# Designing a minibinder for a DUF5615 domain-containing protein

The target is a DUF5615 domain-containing protein.

Target sequence: MRLLADENIPLATVRALRSAGHDVYSAAEANPGAADAVHIERAIREDRLLITFDRDFGELAVRGKERPEAGVLLLRFIPKAAAEVTDLLLALLARSDVKWQGHISIIDGVHVRQRPI

Starting binder: SLSREEREEAYFWKHPIALGVKRFGTAEEKLRFVKDLRRSVEVPDPVFQAALDPVLAGDPALRELYRGQ

The predicted pose of the binder on its target:
């Protein structure tokens, strides 16, 4: 999938997602400290699923007239280790029973709650 | 000092610490969160401290209470 990883997504997770065949833009690698709007605009322009731990960032992404149609994945848990983030995202993105496009998806441990963007 | 890999891990942990601290209104609640998180995560103490230090620098009330430990 085409993904945009917010600054709060571990670089080890980004590397693992790329090894699994995903096209990942990492804000931490490419444009650290850029305003949230810059990352949202890139997700829209490049049709990327936006992945973040930050609730305020996720809410900003769905507020405007232009929205990331590939979707927003909001992680709402505190991991025990960086490897837990890796394992979760690999498993979530491999699910065929979930449509990420057009949704804000809230991940609460093992639970997925979705709303239309 | 920390290896490159340890610095990358500290950079990651800074974000969950900062986001978690933001959810509380008092320094006492923030300190409890930090202590609970430190016990629950699989992170070497020096790496956790390196992640915590920038958060403390931005929160003087929490920093003062933390130092009193």

All structures here are computed rather than measured, so read every effect on binding as a prediction.

## The binder's helices and loop

Problem: The starting design has no reliable placement on the target, so binder H15 in helix 1 and E42 in a loop have no assignable contacts. Do H15Q and E42M together do anything to predicted binding?

Solution: Yes, they are predicted to weaken it. The variant cannot be placed reliably either, so no contacts explain the loss. The start remains the running best.

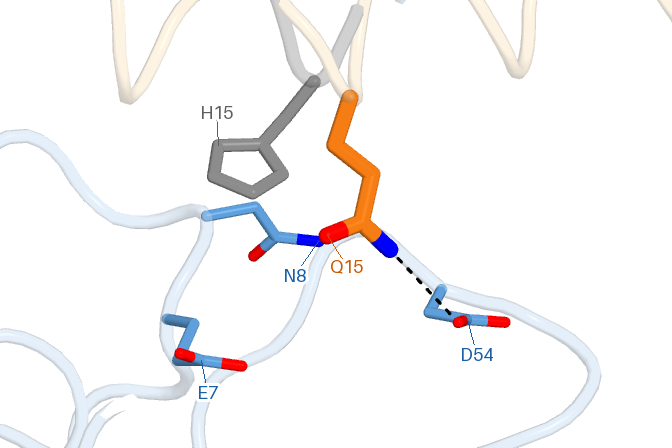
Binder edit H15Q is shown with target E7, N8 and D54, with the old side chain gray, the new one orange and target residues blue. These views use one predicted model apiece and draw its polar contacts as dashes; a bond that most other predictions lack is treated as absent in the text.

Problem: F33Y adds a hydroxyl in binder helix 2, and E42Q removes a charge from the loop. Neither old residue has known partners. Is this variant predicted to be a poorer binder than the running best?

Solution: No, it is computed to be about equivalent. Its placement is still uncertain, and neither edit is kept.

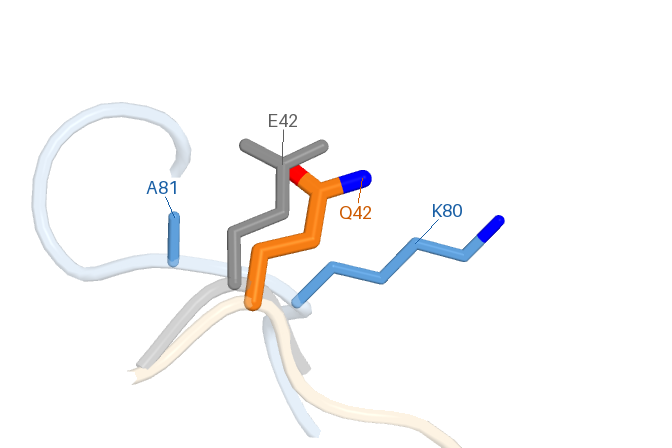
Binder edit E42Q is shown with target K80 and A81.

Problem: In binder helix 1, still without defined contacts, F12M trades a ring for a flexible chain and K22R exchanges one positive group for another. Is predicted binding increased, decreased or unchanged?

Solution: Predicted binding increases, and both edits enter the running best. The binder now has a clear placement, with M12 against target N8, P10, F53 and V85. Binder R22 lies near target R55 and R76, whose like charges should repel it. Methionine fitting a largely nonpolar patch is a plausible reason for the gain, but neither edit is tested alone.

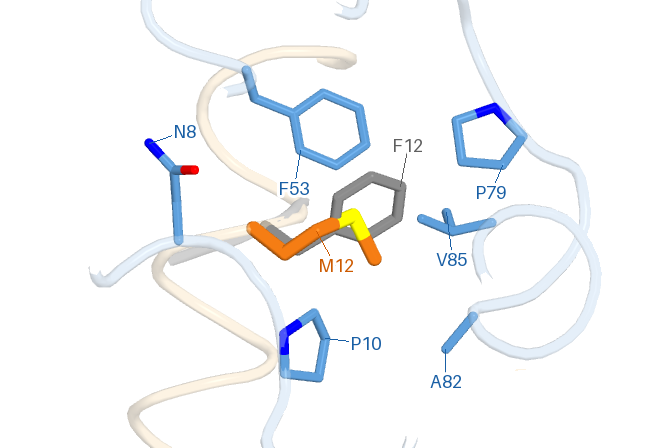
Binder edit F12M is shown with target N8, P10, F53, P79, A82 and V85, with the earlier binder laid onto the variant's pose.

Problem: Binder F33 in helix 2 rests on target I78, and binder V41 in the loop touches target K80. Do F33N and V41W improve predicted binding?

Solution: No, they make it far worse in the model, and both are dropped. The binder loses its defined placement. Asparagine may give up useful nonpolar contact, or tryptophan may crowd the loop.

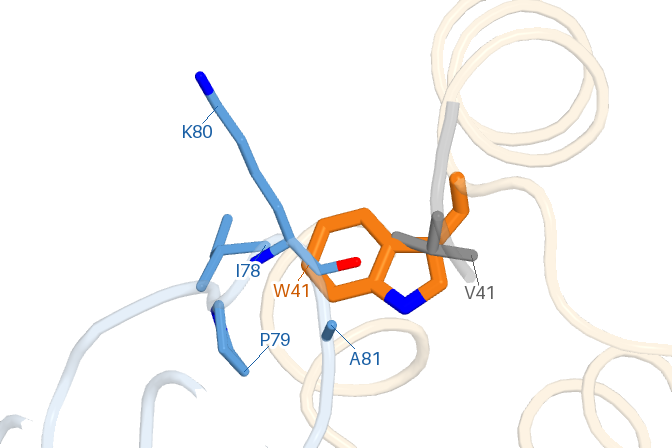
Binder edit V41W is shown with target I78, P79, K80 and A81, with the variant laid onto the earlier design's pose.

Problem: Binder L19 in helix 1 lies against target R76 and F77. Binder E42 touches target A81 and shares a backbone-to-backbone hydrogen bond with target K80. Do L19M and E42Q reduce predicted affinity?

Solution: No, predicted affinity stays about the same, and neither is kept. M19 also reaches target I78, while binder E8 loses contact with target A28. Q42 preserves the loop's contacts, which makes sense because a bond between backbones needs no particular side chain.

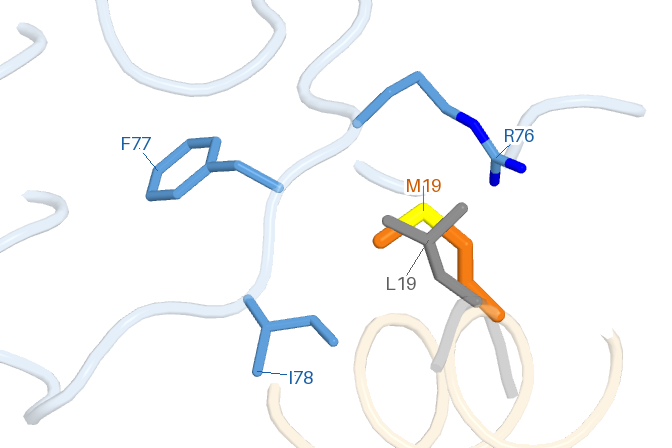
Binder edit L19M is shown with target R76, F77 and I78.

## The early turns of helix 1

Problem: Binder E5 forms a salt bridge with target R15. Binder E8 touches target L11 and A28 and hydrogen-bonds to the L11 backbone. Do E5R and E8K strengthen or weaken the modelled complex?

Solution: They are predicted to weaken it greatly and are discarded. No dependable placement remains. Turning both acids positive probably replaces attraction to target R15 with repulsion, though each edit's share is unknown.

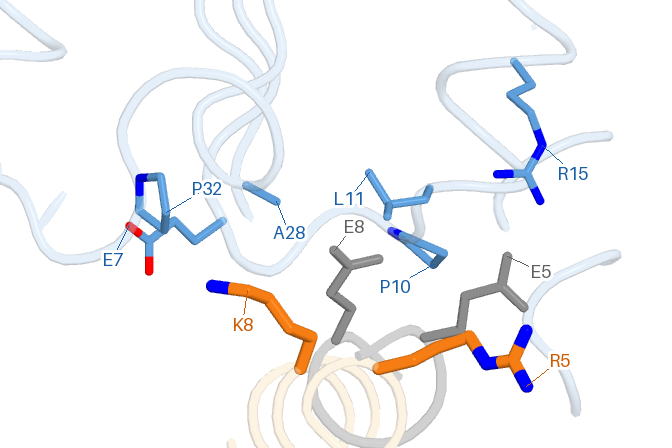
Binder edits E8K and E5R are shown with target E7, P10, L11, R15, A28 and P32.

Problem: Binder Y11 touches target N8, and binder M12 sits against target N8, P10, F53 and V85. Do Y11H and M12F affect predicted binding at all?

Solution: Yes, predicted binding falls sharply, so the running best stands. The variant has no settled position on the target. Histidine may be a poor substitute for the larger tyrosine, or a rigid ring may fit this arrangement less well than methionine. The pair cannot tell us which.

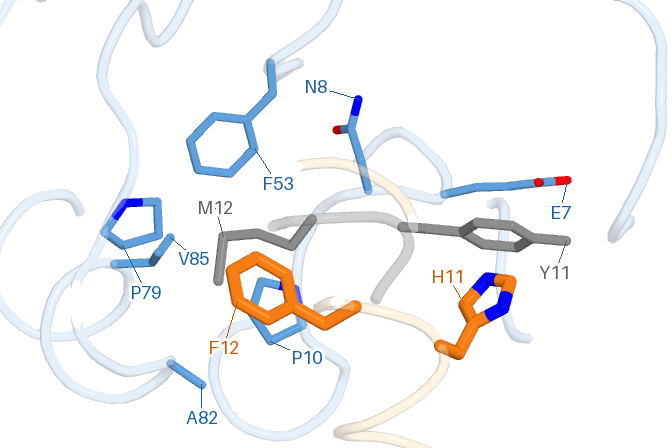
Binder edits M12F and Y11H are shown with target E7, N8, P10, F53, P79, A82 and V85.

Problem: E5H changes the binder acid paired with target R15, and Y11E replaces the ring touching target N8. Is this variant expected to be a poorer binder than the running best?

Solution: Yes, it is predicted to be far poorer, and it is set aside. Its placement is again unreliable. Likely costs include losing the salt bridge and putting a negative charge near target E7.

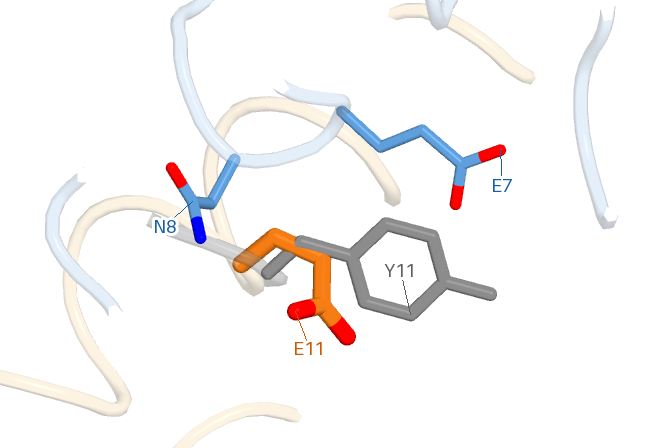
Binder edit Y11E is shown with target E7 and N8, with the variant laid onto the earlier design's pose.

Problem: Binder E8 contacts target L11 and A28, while S40 in binder helix 2 only grazes target K80. Would you classify predicted binding after E8Y and S40Q as increased, decreased or unchanged?

Solution: It is essentially unchanged in the prediction, and neither edit is carried forward. Y8 keeps contact with target A28 but lacks the hydrogen bond to target L11, and Q40 has no consistent partner. That hydrogen bond seems dispensable here.

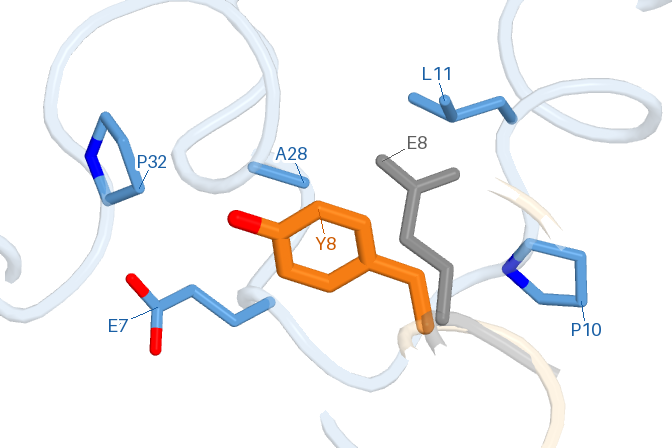
Binder edit E8Y is shown with target E7, P10, L11, A28 and P32.

## Around target F53, I78 and P79

Problem: Binder L37 in helix 2 leans on target I78. Does L37F alone improve predicted binding?

Solution: No, predicted binding becomes much worse, and leucine stays. The variant cannot be positioned with confidence. As the binder currently sits, there may be too little room for a ring.

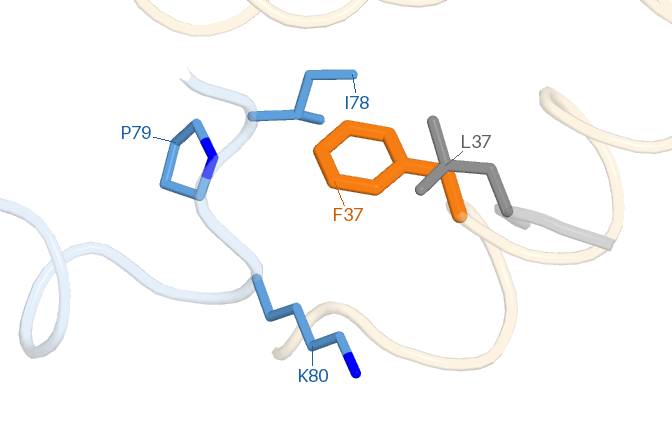
Binder edit L37F is shown with target I78, P79 and K80.

Problem: Binder P16, within helix 1, touches target F53, I78 and P79. Does P16L reduce predicted affinity?

Solution: No, it raises predicted affinity greatly and joins the running best. L16 lies against target F53 and P79, and the binder shifts. Binder E8 takes over from E5 in the salt bridge with target R15, and binder E9 gains a hydrogen bond to the backbone of target A82. Binder R4 and E8 lose their contacts with target A28, and R4 approaches the like charge of target R15.

Proline lacks a backbone amide hydrogen and tends to bend helices. Leucine probably lets this helix settle differently while still covering nonpolar surface.

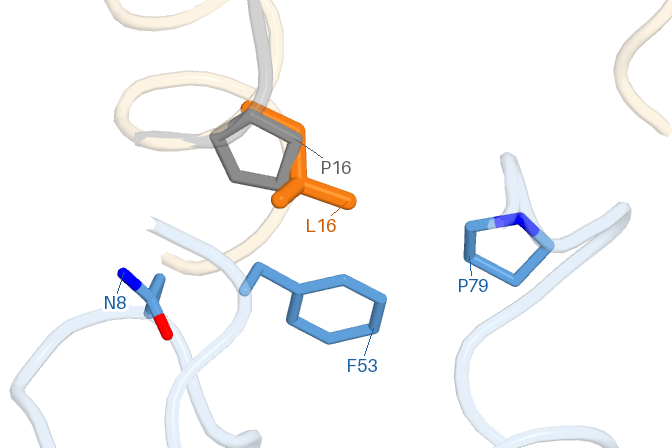
Binder edit P16L is shown with target N8, F53 and P79, with the earlier binder laid onto the variant's pose.

Problem: Binder M12 now touches target P10 and A82, and binder L37 only brushes target I78. Do M12F and L37F strengthen or weaken the modelled complex?

Solution: They are predicted to strengthen it, and both are kept. F12 spreads across target N8, P10, F53, P79 and A82, while F37 rests on target I78. Binder W13 gains contact with target A81, although binder E9 loses its hydrogen bond to target A82.

Both edits appear in earlier variants that fare badly. The shift that comes with L16 may have opened space that rings can fill, but neither ring can be credited separately.

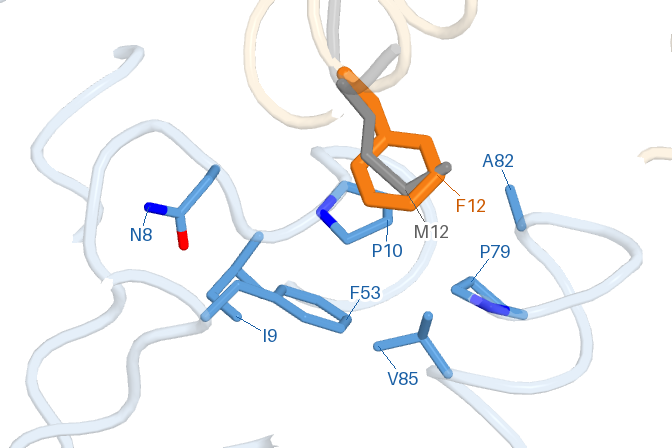
Binder edit M12F is shown with target N8, I9, P10, F53, P79, A82 and V85.

## Along the face of helix 1

Problem: Binder E8 touches target L11 and pairs with target R15, while binder F12 covers the patch around target P10 and F53. Do E8D and F12Q make any difference to predicted binding?

Solution: Yes, they weaken it severely in the model and are rejected. D8 has no stable contact, and Q12 touches only target P10. Binder E9 and E42 also lose their packing against target A82 and K80, respectively. Aspartate may be too short to reach target R15, and glutamine too polar to replace the ring.

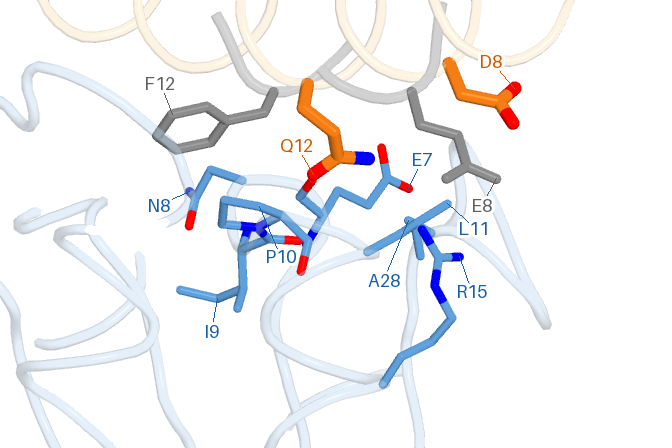
Binder edits F12Q and E8D are shown with target E7, N8, I9, P10, L11, R15 and A28.

Problem: Binder L16 sits against target F53 and P79. Is the L16F variant predicted to be a poorer binder than the running best?

Solution: Yes, it is computed to be much poorer, so L16 stays. F16 adds target I78 to its contacts, and binder Y11 reaches target A28. However, Y11 loses its hydrogen bond to target E7, binder F12 leaves target F53, and binder E9 leaves target A82. The larger side chain appears to gain contact at its neighbours' expense.

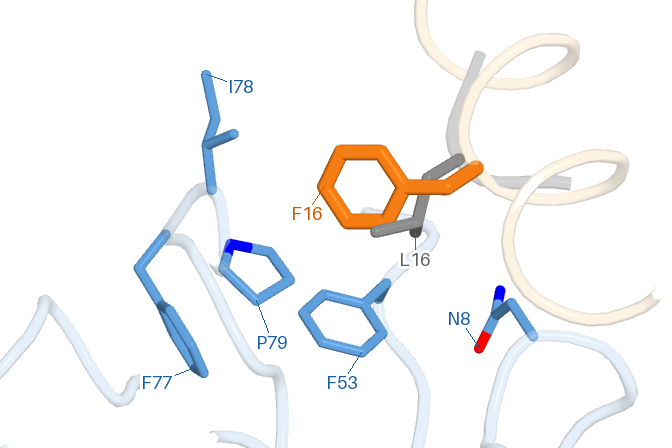
Binder edit L16F is shown with target N8, F53, F77, I78 and P79.

Problem: Binder R23 lies near target R55, another positive residue. Does R23N leave predicted binding increased, decreased or unchanged?

Solution: Predicted binding is roughly unchanged, and R23 is retained. N23 makes no lasting contact with the target. The repulsion may cost little because long, flexible side chains can turn toward water.

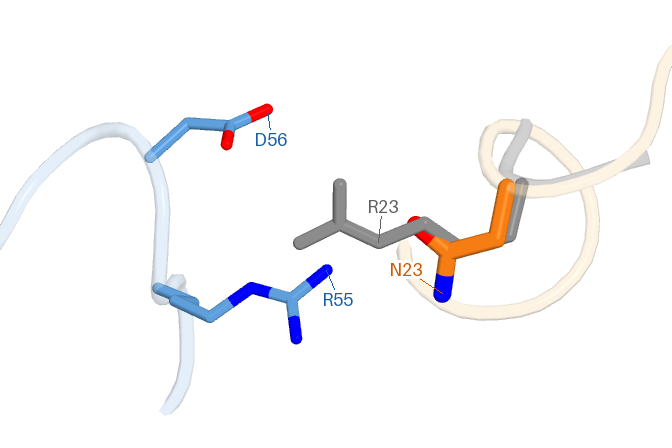
Binder edit R23N is shown with target R55 and D56.

Problem: Binder F12 contacts target N8, P10, F53, P79 and A82. Does F12V improve predicted binding?

Solution: No, it makes predicted binding far worse and is not kept. V12 touches target N8, I9 and L11, and binder Y11 gains contacts with target E7, P32 and G33. Binder E8 loses its salt bridge to target R15, while binder E9 and W13 lose target A82 and P79, respectively. Being nonpolar is apparently not enough, as valine seems too short to span this patch.

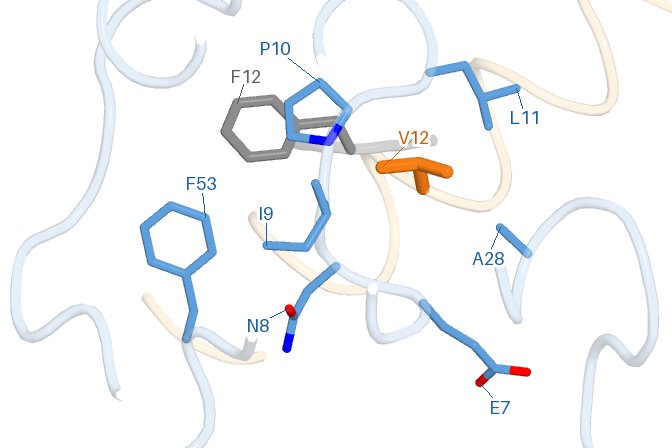
Binder edit F12V is shown with target E7, N8, I9, P10, L11, A28 and F53.

## The whole interface

The best design overall carries P16L, K22R and L37F, with position 12 back at its original phenylalanine. It is predicted to bind far better than the start, through a confidently modelled interface.

Final binder: SLSREEREEAYFWKHLIALGVRRFGTAEEKLRFVKDFRRSVEVPDPVFQAALDPVLAGDPALRELYRGQ

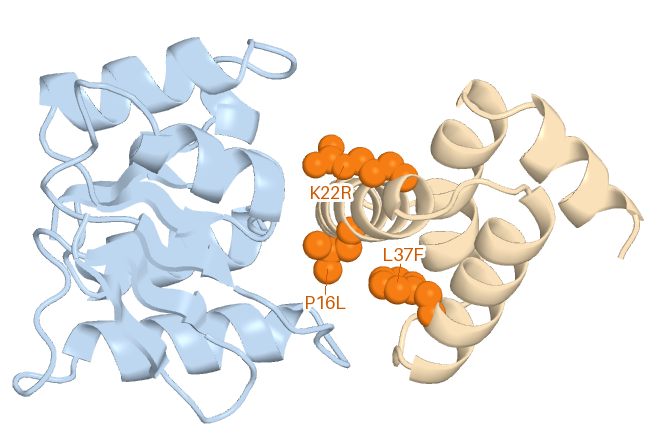
The final complex is shown with the target pale blue, the binder pale orange and side chains that differ from the start as orange spheres.

The predictions favor a binder helix that covers the largely nonpolar surface around target P10, F53, P79 and A82. Leucine at binder position 16 and, alongside it, phenylalanine at 12 have the clearest support from single edits. Binder W13 and L19 extend this nonpolar face. Binder F37 covers target I78, but is favored only in the design that also has L16 and F12.

Around that core, the favored design matches the target's polar groups. Binder E8 pairs with target R15, binder R22 pairs with target D54 and D56, and binder Y11 and H15 hydrogen-bond to target E7, though none of these is tested alone. Binder position 42 holds target K80 through its backbone and appears to tolerate glutamine, while position 23 tolerates asparagine.

On the binder, the predictions argue against proline or phenylalanine at 16 and valine at 12. With less certainty, because the edits come in pairs, they also disfavor positive charges at 5 and 8, a shorter acid at 8 with a polar residue at 12, replacing Y11 with histidine or glutamate, and a small polar residue at 33 with a bulky one at 41.